The target was a cyanovirin-N domain-containing protein from the fungus Trametes cubensis, and the sequence used may represent a single domain of it. Its binding site was a mostly helical surface, with nonpolar side chains flanked by acidic ones.

Target sequence: MALVISLRVTASPGNAATCYHASKCSYCETVLSMGSASQWFCGNGYWQRSASFPWGYGHITLDGSFNAELDCVTAFTAIIEQCYGNQDGGINTYSDNGHNARLDVNFCNCE

The starting design was a 66-residue minibinder: MSEYPNGFSNRSREELREALIRLKAFYDRLQRQAEEEGGEDDEEMRQFLRRFRERYIRPLERELSQ

Folding the sequences together gives this model.
Amino acid sequence: MALVISLRVTASPGNAATCYHASKCSYCETVLSMGSASQWFCGNGYWQRSASFPWGYGHITLDGSFNAELDCVTAFTAIIEQCYGNQDGGINTYSDNGHNARLDVNFCNCE
Amino acid sequence: MSEYPNGFSNRSREELREALIRLKAFYDRLQRQAEEEGGEDDEEMRQFLRRFRERYIRPLERELSQ
């Protein structure tokens, strides 16, 4: 009983994003551009360690690592699917047996 | 070098199904948005969606159909 409770940090990795509070930036990437970013970032193996890259008006920041490319792309596209259009970006967290990832995807450059 | 038996097989069935649901939701949203906006950049969007499905969605469907 107690072991099952204490070991469940998350039900599944990257399944729910936390969207930014900010909206209405004037300089934002398109949804297609951000979708391409997910494939570029995750497909080129940047999920394996902390990374930070600009992407047009946006920015991609990973603190930590994922277990596989699939986890990266699932977390990244969840941010897009849940946050794009209403908010300027989002954050998704991932936890796998002592390893954590915090993926922060900003679609826009507010200023 | 396809060495992902432990990542997918140990507790991955339910997680793979959840990932497939999320990836399909993303796919469907982009497809719907492109259609509603009058089809601007349709070919570039179609190429992206086709590659995305082939790289992430179809392999998951194949794995989960076993």

All structures and binding effects described here were computed, and none was measured.

The binder initially met the site with two helices and a loop. On helix 1, L23 lay against target V73, and F26 against target T77, I80 and E81. On helix 2, F48 covered target L32, G35, S36 and Q39, while F52 and Y56 met the region around target V73. Binder F8 and L60 both touched target L70. Each mutant was made from, and compared with, the working design, meaning the best binder up to that point.

## Mutant 1: E15Q+R22P

E15Q+R22P was predicted to bind more weakly than the starting design. Position 15 made no stable target contact with either residue. R22 had hydrogen-bonded to the backbone of target N15 and rested on T74, whereas proline only packed against target N15, T74 and A78. The lost bond and proline's tendency to distort helices were plausible causes, although the mutations were not separated.

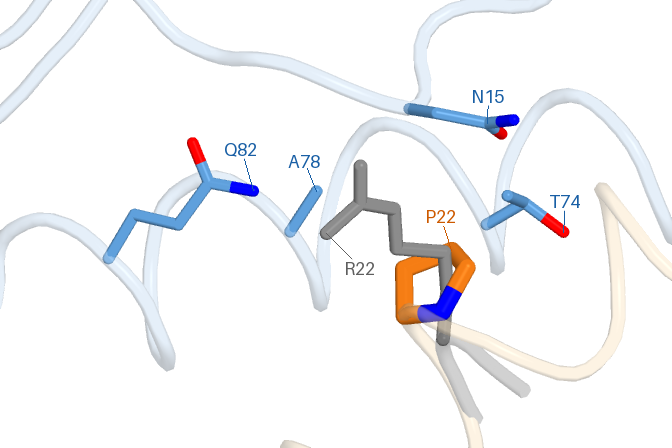
R22P beside target N15, T74, A78 and Q82, with the old side chain in gray, the new one in orange and target residues in blue. The close-ups each come from a single predicted structure, whose polar contacts are dashed; some don't hold up in repeat predictions, and the text doesn't count them.

## Mutant 2: N6R

N6R left predicted binding about the same and was not kept. Neither asparagine nor arginine held a contact with the target from this loop position. Elsewhere, binder E15 came near the like-charged target D96, at no evident net cost.

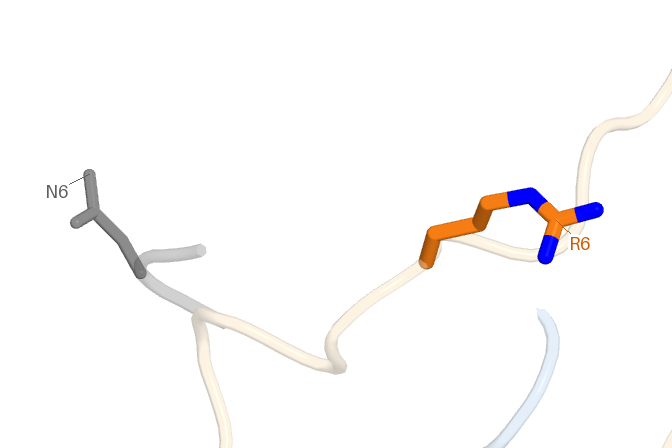
N6R, with the old binder laid onto the new pose and no target residue near enough to draw.

## Mutant 3: Y56I

Y56I was computed to be strongly unfavorable. The helix 2 tyrosine had hydrogen-bonded to target E69 and packed against E69 and V73, but with isoleucine the binder could not be placed reliably. Isoleucine lacks both the hydroxyl and the long, flat ring, and either may have mattered.

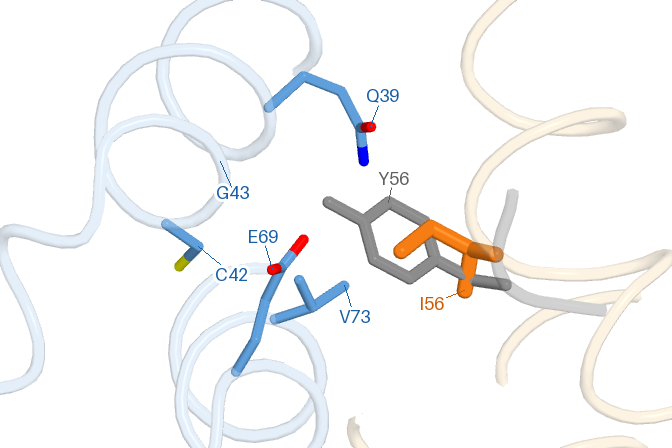
Y56I near target Q39, C42, G43, E69 and V73.

## Mutant 4: E44S

The E44S mutant was predicted to bind worse. E44, on helix 2, had only grazed target L32, and serine made no lasting contact. The binder shifted, and its R29 traded hydrogen bonds to the backbone of target E81 and Y84 for a salt bridge with E81. Binder R55 and Y56 also reached target G43 and Q39, respectively. These mixed changes did not clearly explain the loss.

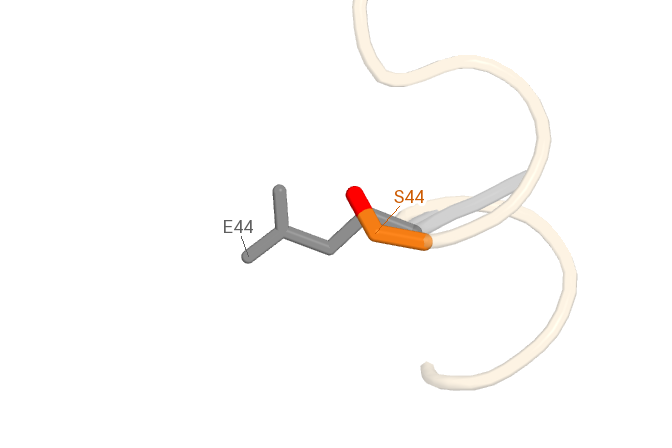
E44S, with the old binder superimposed on the new pose and no target residue within drawing range.

## Mutant 5: L23F

L23F was predicted to weaken binding greatly. The helix 1 leucine had packed against target V73, and no credible complex emerged with phenylalanine. Both side chains are nonpolar, which suggested that the larger, rigid ring crowded the interface or the binder's own core.

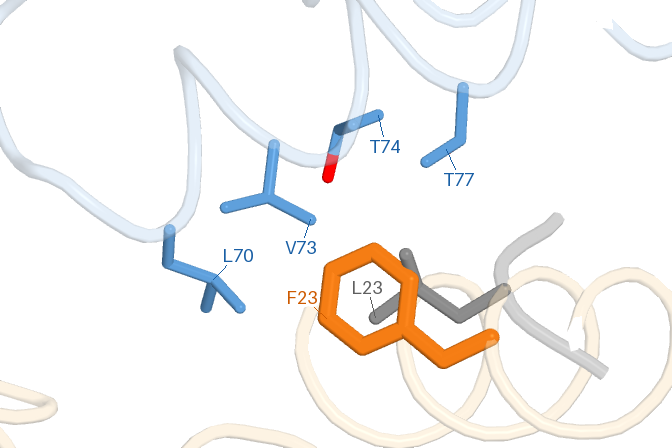
L23F near target L70, V73, T74 and T77.

## Mutant 6: A25N+L60F

For A25N+L60F, predicted binding was much worse. Binder A25 had lain against target E81 and L60 against target L70, but the mutant's placement was too uncertain to assign new contacts. Asparagine suits a helix less well than alanine, and phenylalanine needs more room than leucine, so either could have been responsible.

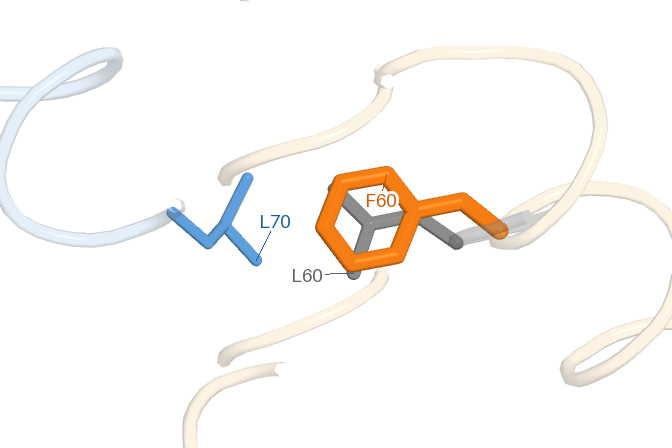
L60F next to target L70.

## Mutant 7: F8I+F26D

F8I+F26D was computed to be highly unfavorable. Binder F8 had rested on target L70, and F26 had spanned target T77, I80 and E81. The mutant gave no dependable binding pose. Replacing a broad ring with a negative charge beside target E81 seemed the likelier problem, but a contribution from F8I could not be excluded.

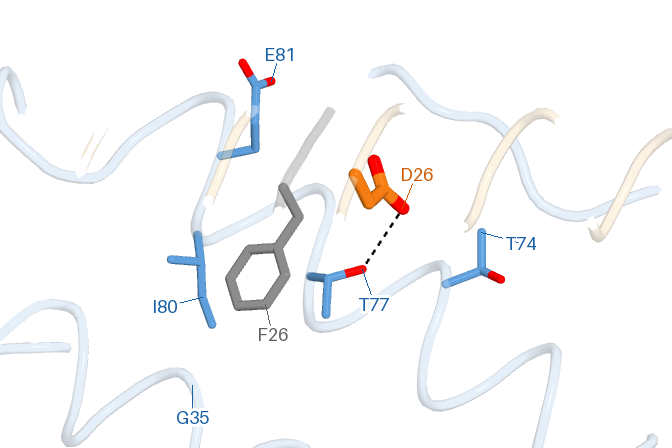
F26D among target G35, T74, T77, I80 and E81.

## Mutant 8: Y56Q+L60F

Y56Q+L60F was predicted to bind far more weakly. No reliable pose remained to show what replaced the contacts of Y56 with target E69 and V73, or of L60 with target L70. Glutamine can donate a hydrogen bond but, like isoleucine, has no ring. The result was consistent with a need for tyrosine, although L60F confounded it.

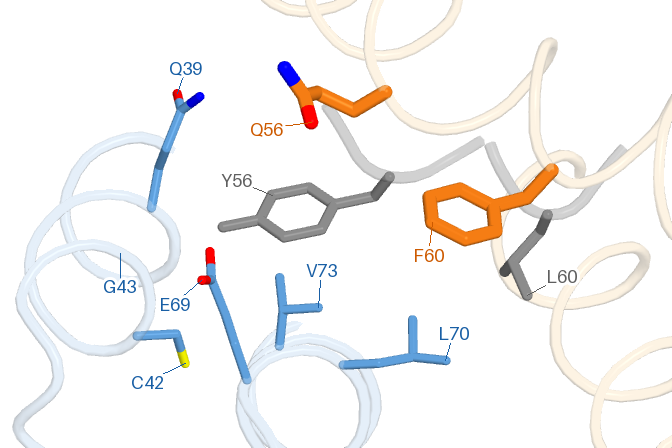
Y56Q+L60F, laid onto the earlier design's pose, with target Q39, C42, G43, E69, L70 and V73.

## Mutant 9: N6R+F48M

N6R+F48M was predicted to bind more tightly and became the working design. R6 again had no stable target contact. In place of the broad coverage by F48, M48 packed on target S36 and hydrogen-bonded through its backbone to target Q39. The binder shifted, bringing its L30 and Q33 onto target L32, while R29 exchanged its bonds to the target backbone for a salt bridge with E81.

Because N6R alone had been neutral, F48M was the probable source of the gain. The slimmer, flexible methionine may have let helix 1 settle against the target's nonpolar patch.

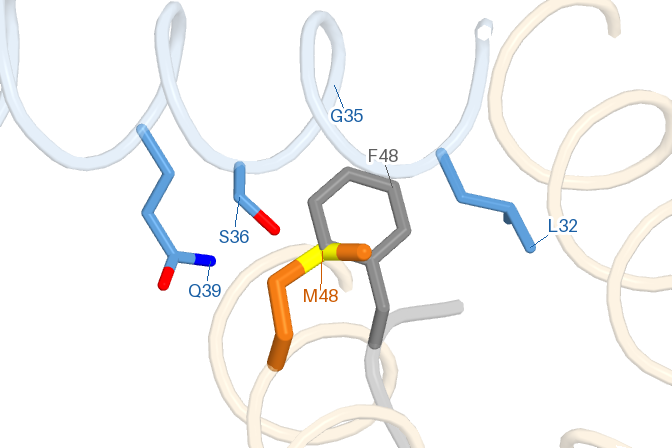
F48M against target L32, G35, S36 and Q39.

## Mutant 10: F8L

Predicted binding was essentially unchanged by F8L, which was not adopted. The loop phenylalanine had packed on target L70, whereas leucine only brushed target A68. Binder L23 also lost contact with target V73. Neither contact therefore appeared essential in this design.

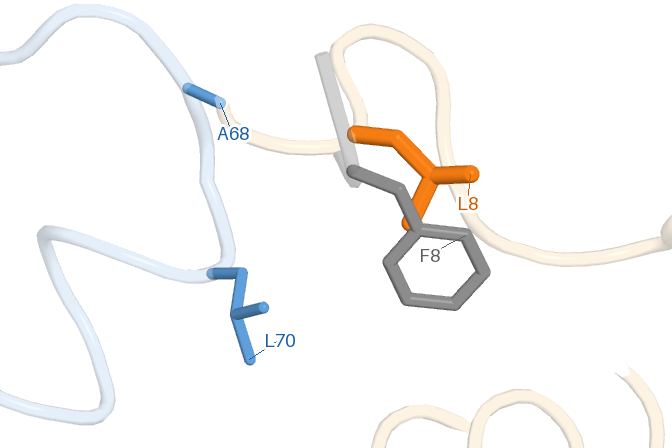
F8L near target A68 and L70.

## Mutant 11: E15D+F26I

The E15D+F26I mutant was predicted to bind much worse. Binder E15 had touched target T10 in the working design, and the shorter aspartate did not. I26 still met target T77, I80 and E81 but lost the ring's contact with G35. As the pose moved, binder L23 left target V73, and R29 swapped its salt bridge with target E81 for a hydrogen bond to the Y84 backbone. Phenylalanine's reach across the site may have mattered, though its effect was not isolated.

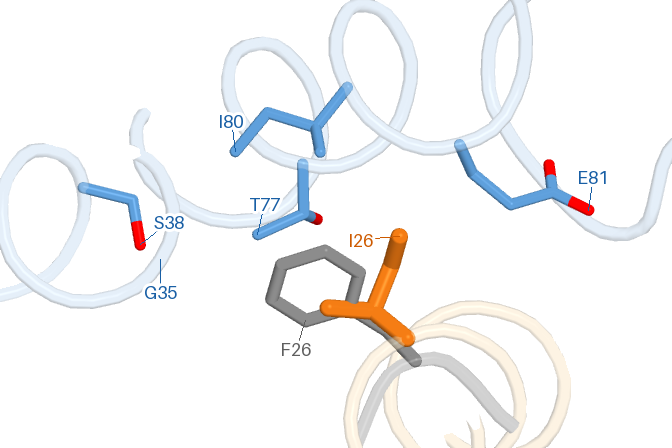
F26I with target G35, S38, T77, I80 and E81.

## Mutant 12: R29E+Y56I

R29E+Y56I was computed to be very unfavorable. Reversing the charge at position 29 removed the salt bridge with target E81. I56 still packed against target E69 and V73 but could not hydrogen-bond to E69. Other contacts rearranged, including a new salt bridge from binder R22 to target E81, without making up the loss. Y56I alone had been very damaging in the starting design, so the cost of R29E remained unclear.

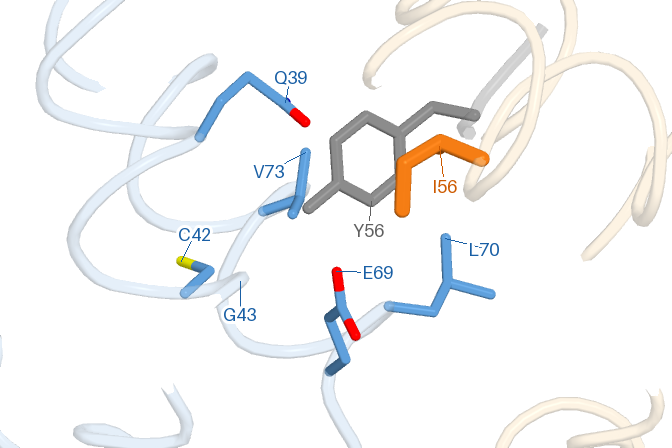
Y56I surrounded by target Q39, C42, G43, E69, L70 and V73.

## Mutant 13: A25E+F52Y

With A25E+F52Y, binding was predicted to be far weaker. A25 had made marginal contact with target E81, and glutamate put a like charge beside it. F52 had packed on target V73 and T77, while tyrosine kept the V73 contact and hydrogen-bonded to T77. Binder L23 lost its contact with target V73. Charge repulsion, a hydroxyl in a largely nonpolar contact, or both could have accounted for the result.

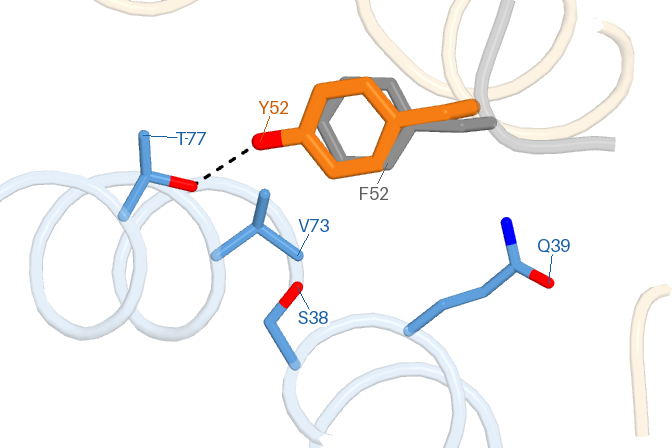
F52Y beside target S38, Q39, V73 and T77.

## Mutant 14: G7L+Q33A

G7L+Q33A was computed to be roughly neutral and was set aside. G7 had only skimmed target A68, whereas L7 packed on target E69 and formed a hydrogen bond between its backbone and that of target L70. A33 kept the glutamine's contact with target L32 but lost V31. Binder R6, R11 and R29 gained polar contacts with target E69, D96 and E81, respectively, without a net benefit.

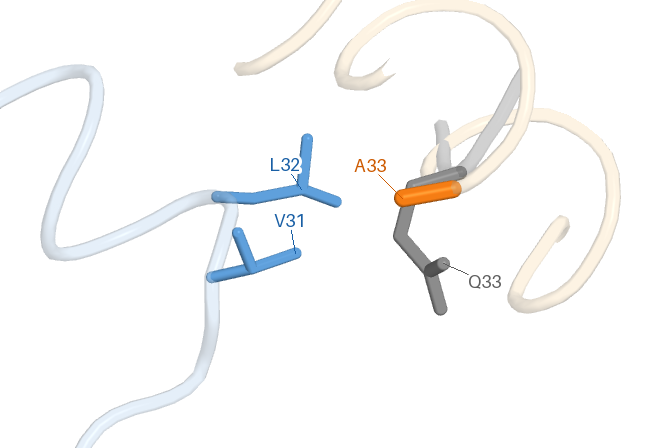
Q33A next to target V31 and L32.

## Mutant 15: G7L+A19I

The G7L+A19I mutant was predicted to bind about as well as the working design, which was retained. L7 again engaged target E69 and L70. On helix 1, A19 had lightly touched target L70 and T74, and the larger isoleucine packed on L70. Binder R11 gained a salt bridge with target D96, while L23 left target V73. Extra nonpolar bulk around target L70 seemed tolerated but unrewarded.

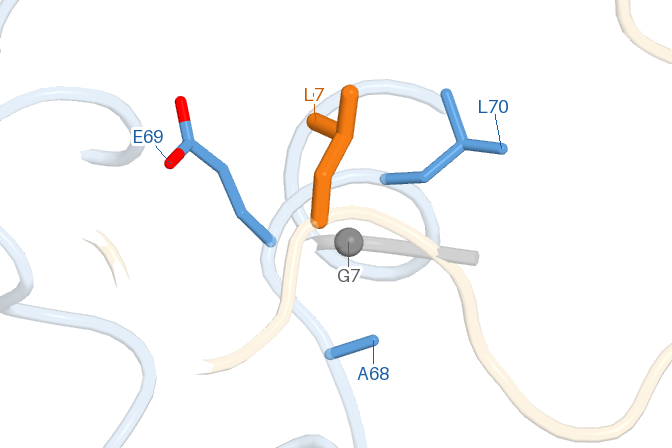
G7L alongside target A68, E69 and L70.

## Mutant 16: G39L

G39L was computed to be favorable and was carried into the working design. The glycine, in the loop between the binder's helices, had made no stable target contact, and leucine only grazed target L32. Elsewhere, the backbone of binder F26 gained a hydrogen bond to target E81, and R29 gained one to the E81 backbone. The small direct contact hardly explained the gain, but replacing a flexible glycine may have steadied the loop and the adjoining helix 1.

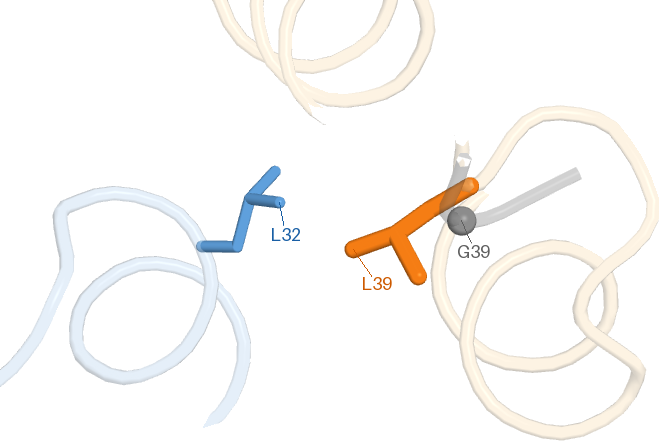
G39L near target L32.

## Mutant 17: G7L+Q33A

On the updated working design, G7L+Q33A made no appreciable difference to predicted binding and was not kept. L7 replaced the glycine's faint contact with target A68 by packing on E69, and A33 held target L32 while losing V31. Binder R6 bonded to the backbone of target E69, and R11 paired with target D96. As in mutant 14, the added loop contacts brought no overall advantage.

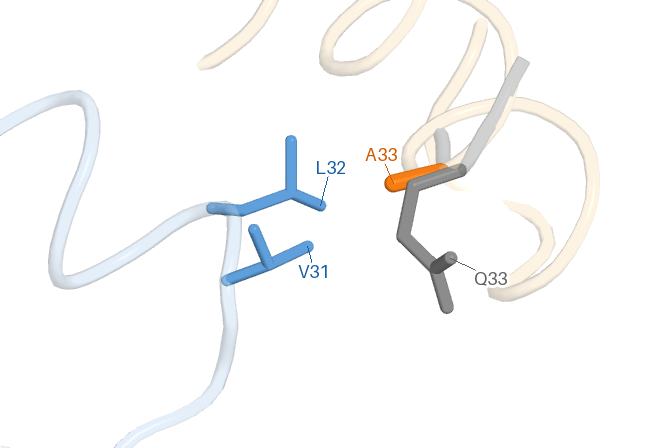
Q33A with target V31 and L32.

## Mutant 18: F52T

F52T was predicted to bind much more weakly. Threonine hydrogen-bonded to target Q39 but gave up the ring's packing against target V73 and T77, and binder L30 lost contact with target G35. A small polar side chain apparently could not substitute for that nonpolar cover. Together with the less clear-cut F52Y result, this suggested that a hydrogen bond was a poor trade for phenylalanine packing here.

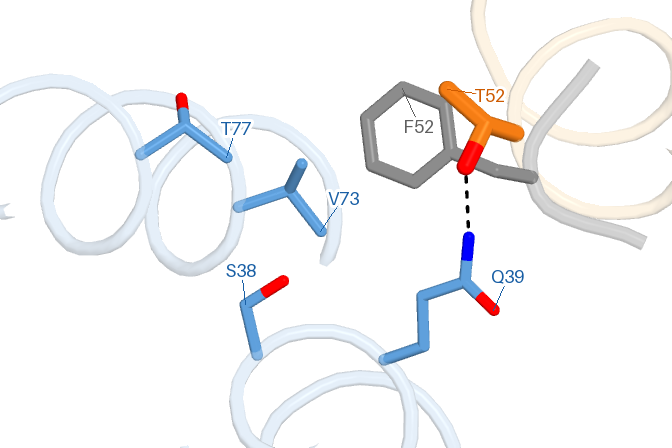
F52T near target S38, Q39, V73 and T77.

## Final design and target preferences

The best design overall was mutant 16, which carried N6R+G39L+F48M. It had a confidently modelled interface and was predicted to bind better than the starting design.

Final sequence: MSEYPRGFSNRSREELREALIRLKAFYDRLQRQAEEEGLEDDEEMRQMLRRFRERYIRPLERELSQ

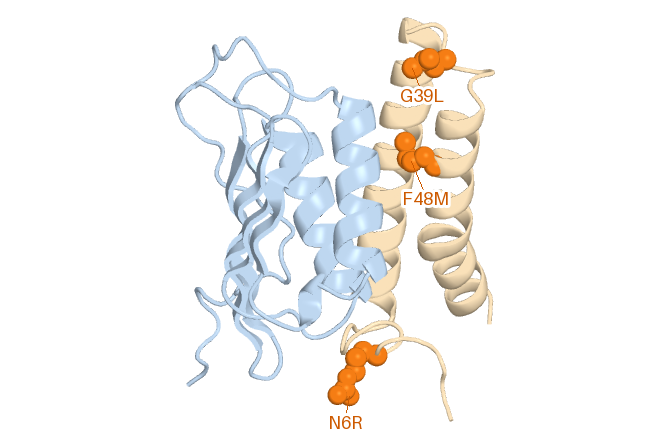
The final complex, with the target in pale blue, the binder in pale orange and the side chains that differ from the start as orange spheres.

The predictions favored an aromatic center on the binder, with F52 over target V73 and T77, Y56 packing on target V73 and hydrogen-bonding to E69, and F26 reaching from target G35 to I80 and E81. Single mutations supported F52 and Y56, whereas F26 was changed only in pairs. Around this center, the models preferred moderately sized nonpolar side chains: leucine at 23, methionine at 48, leucine at loop position 39 and, less certainly, leucine at 60. Binder L30, Q33 and M45 covered the patch around target L32, while R29 and R55 complemented target E81 and E69. The tested changes at positions 6, 7, 19 and 33, along with F8L, made little net difference.

The predictions argued against removing the central rings, enlarging L23 to phenylalanine or replacing E44 with serine. On evidence from paired mutations only, they also disfavored proline at 22 and acidic residues at 25, 26 or 29, near target E81.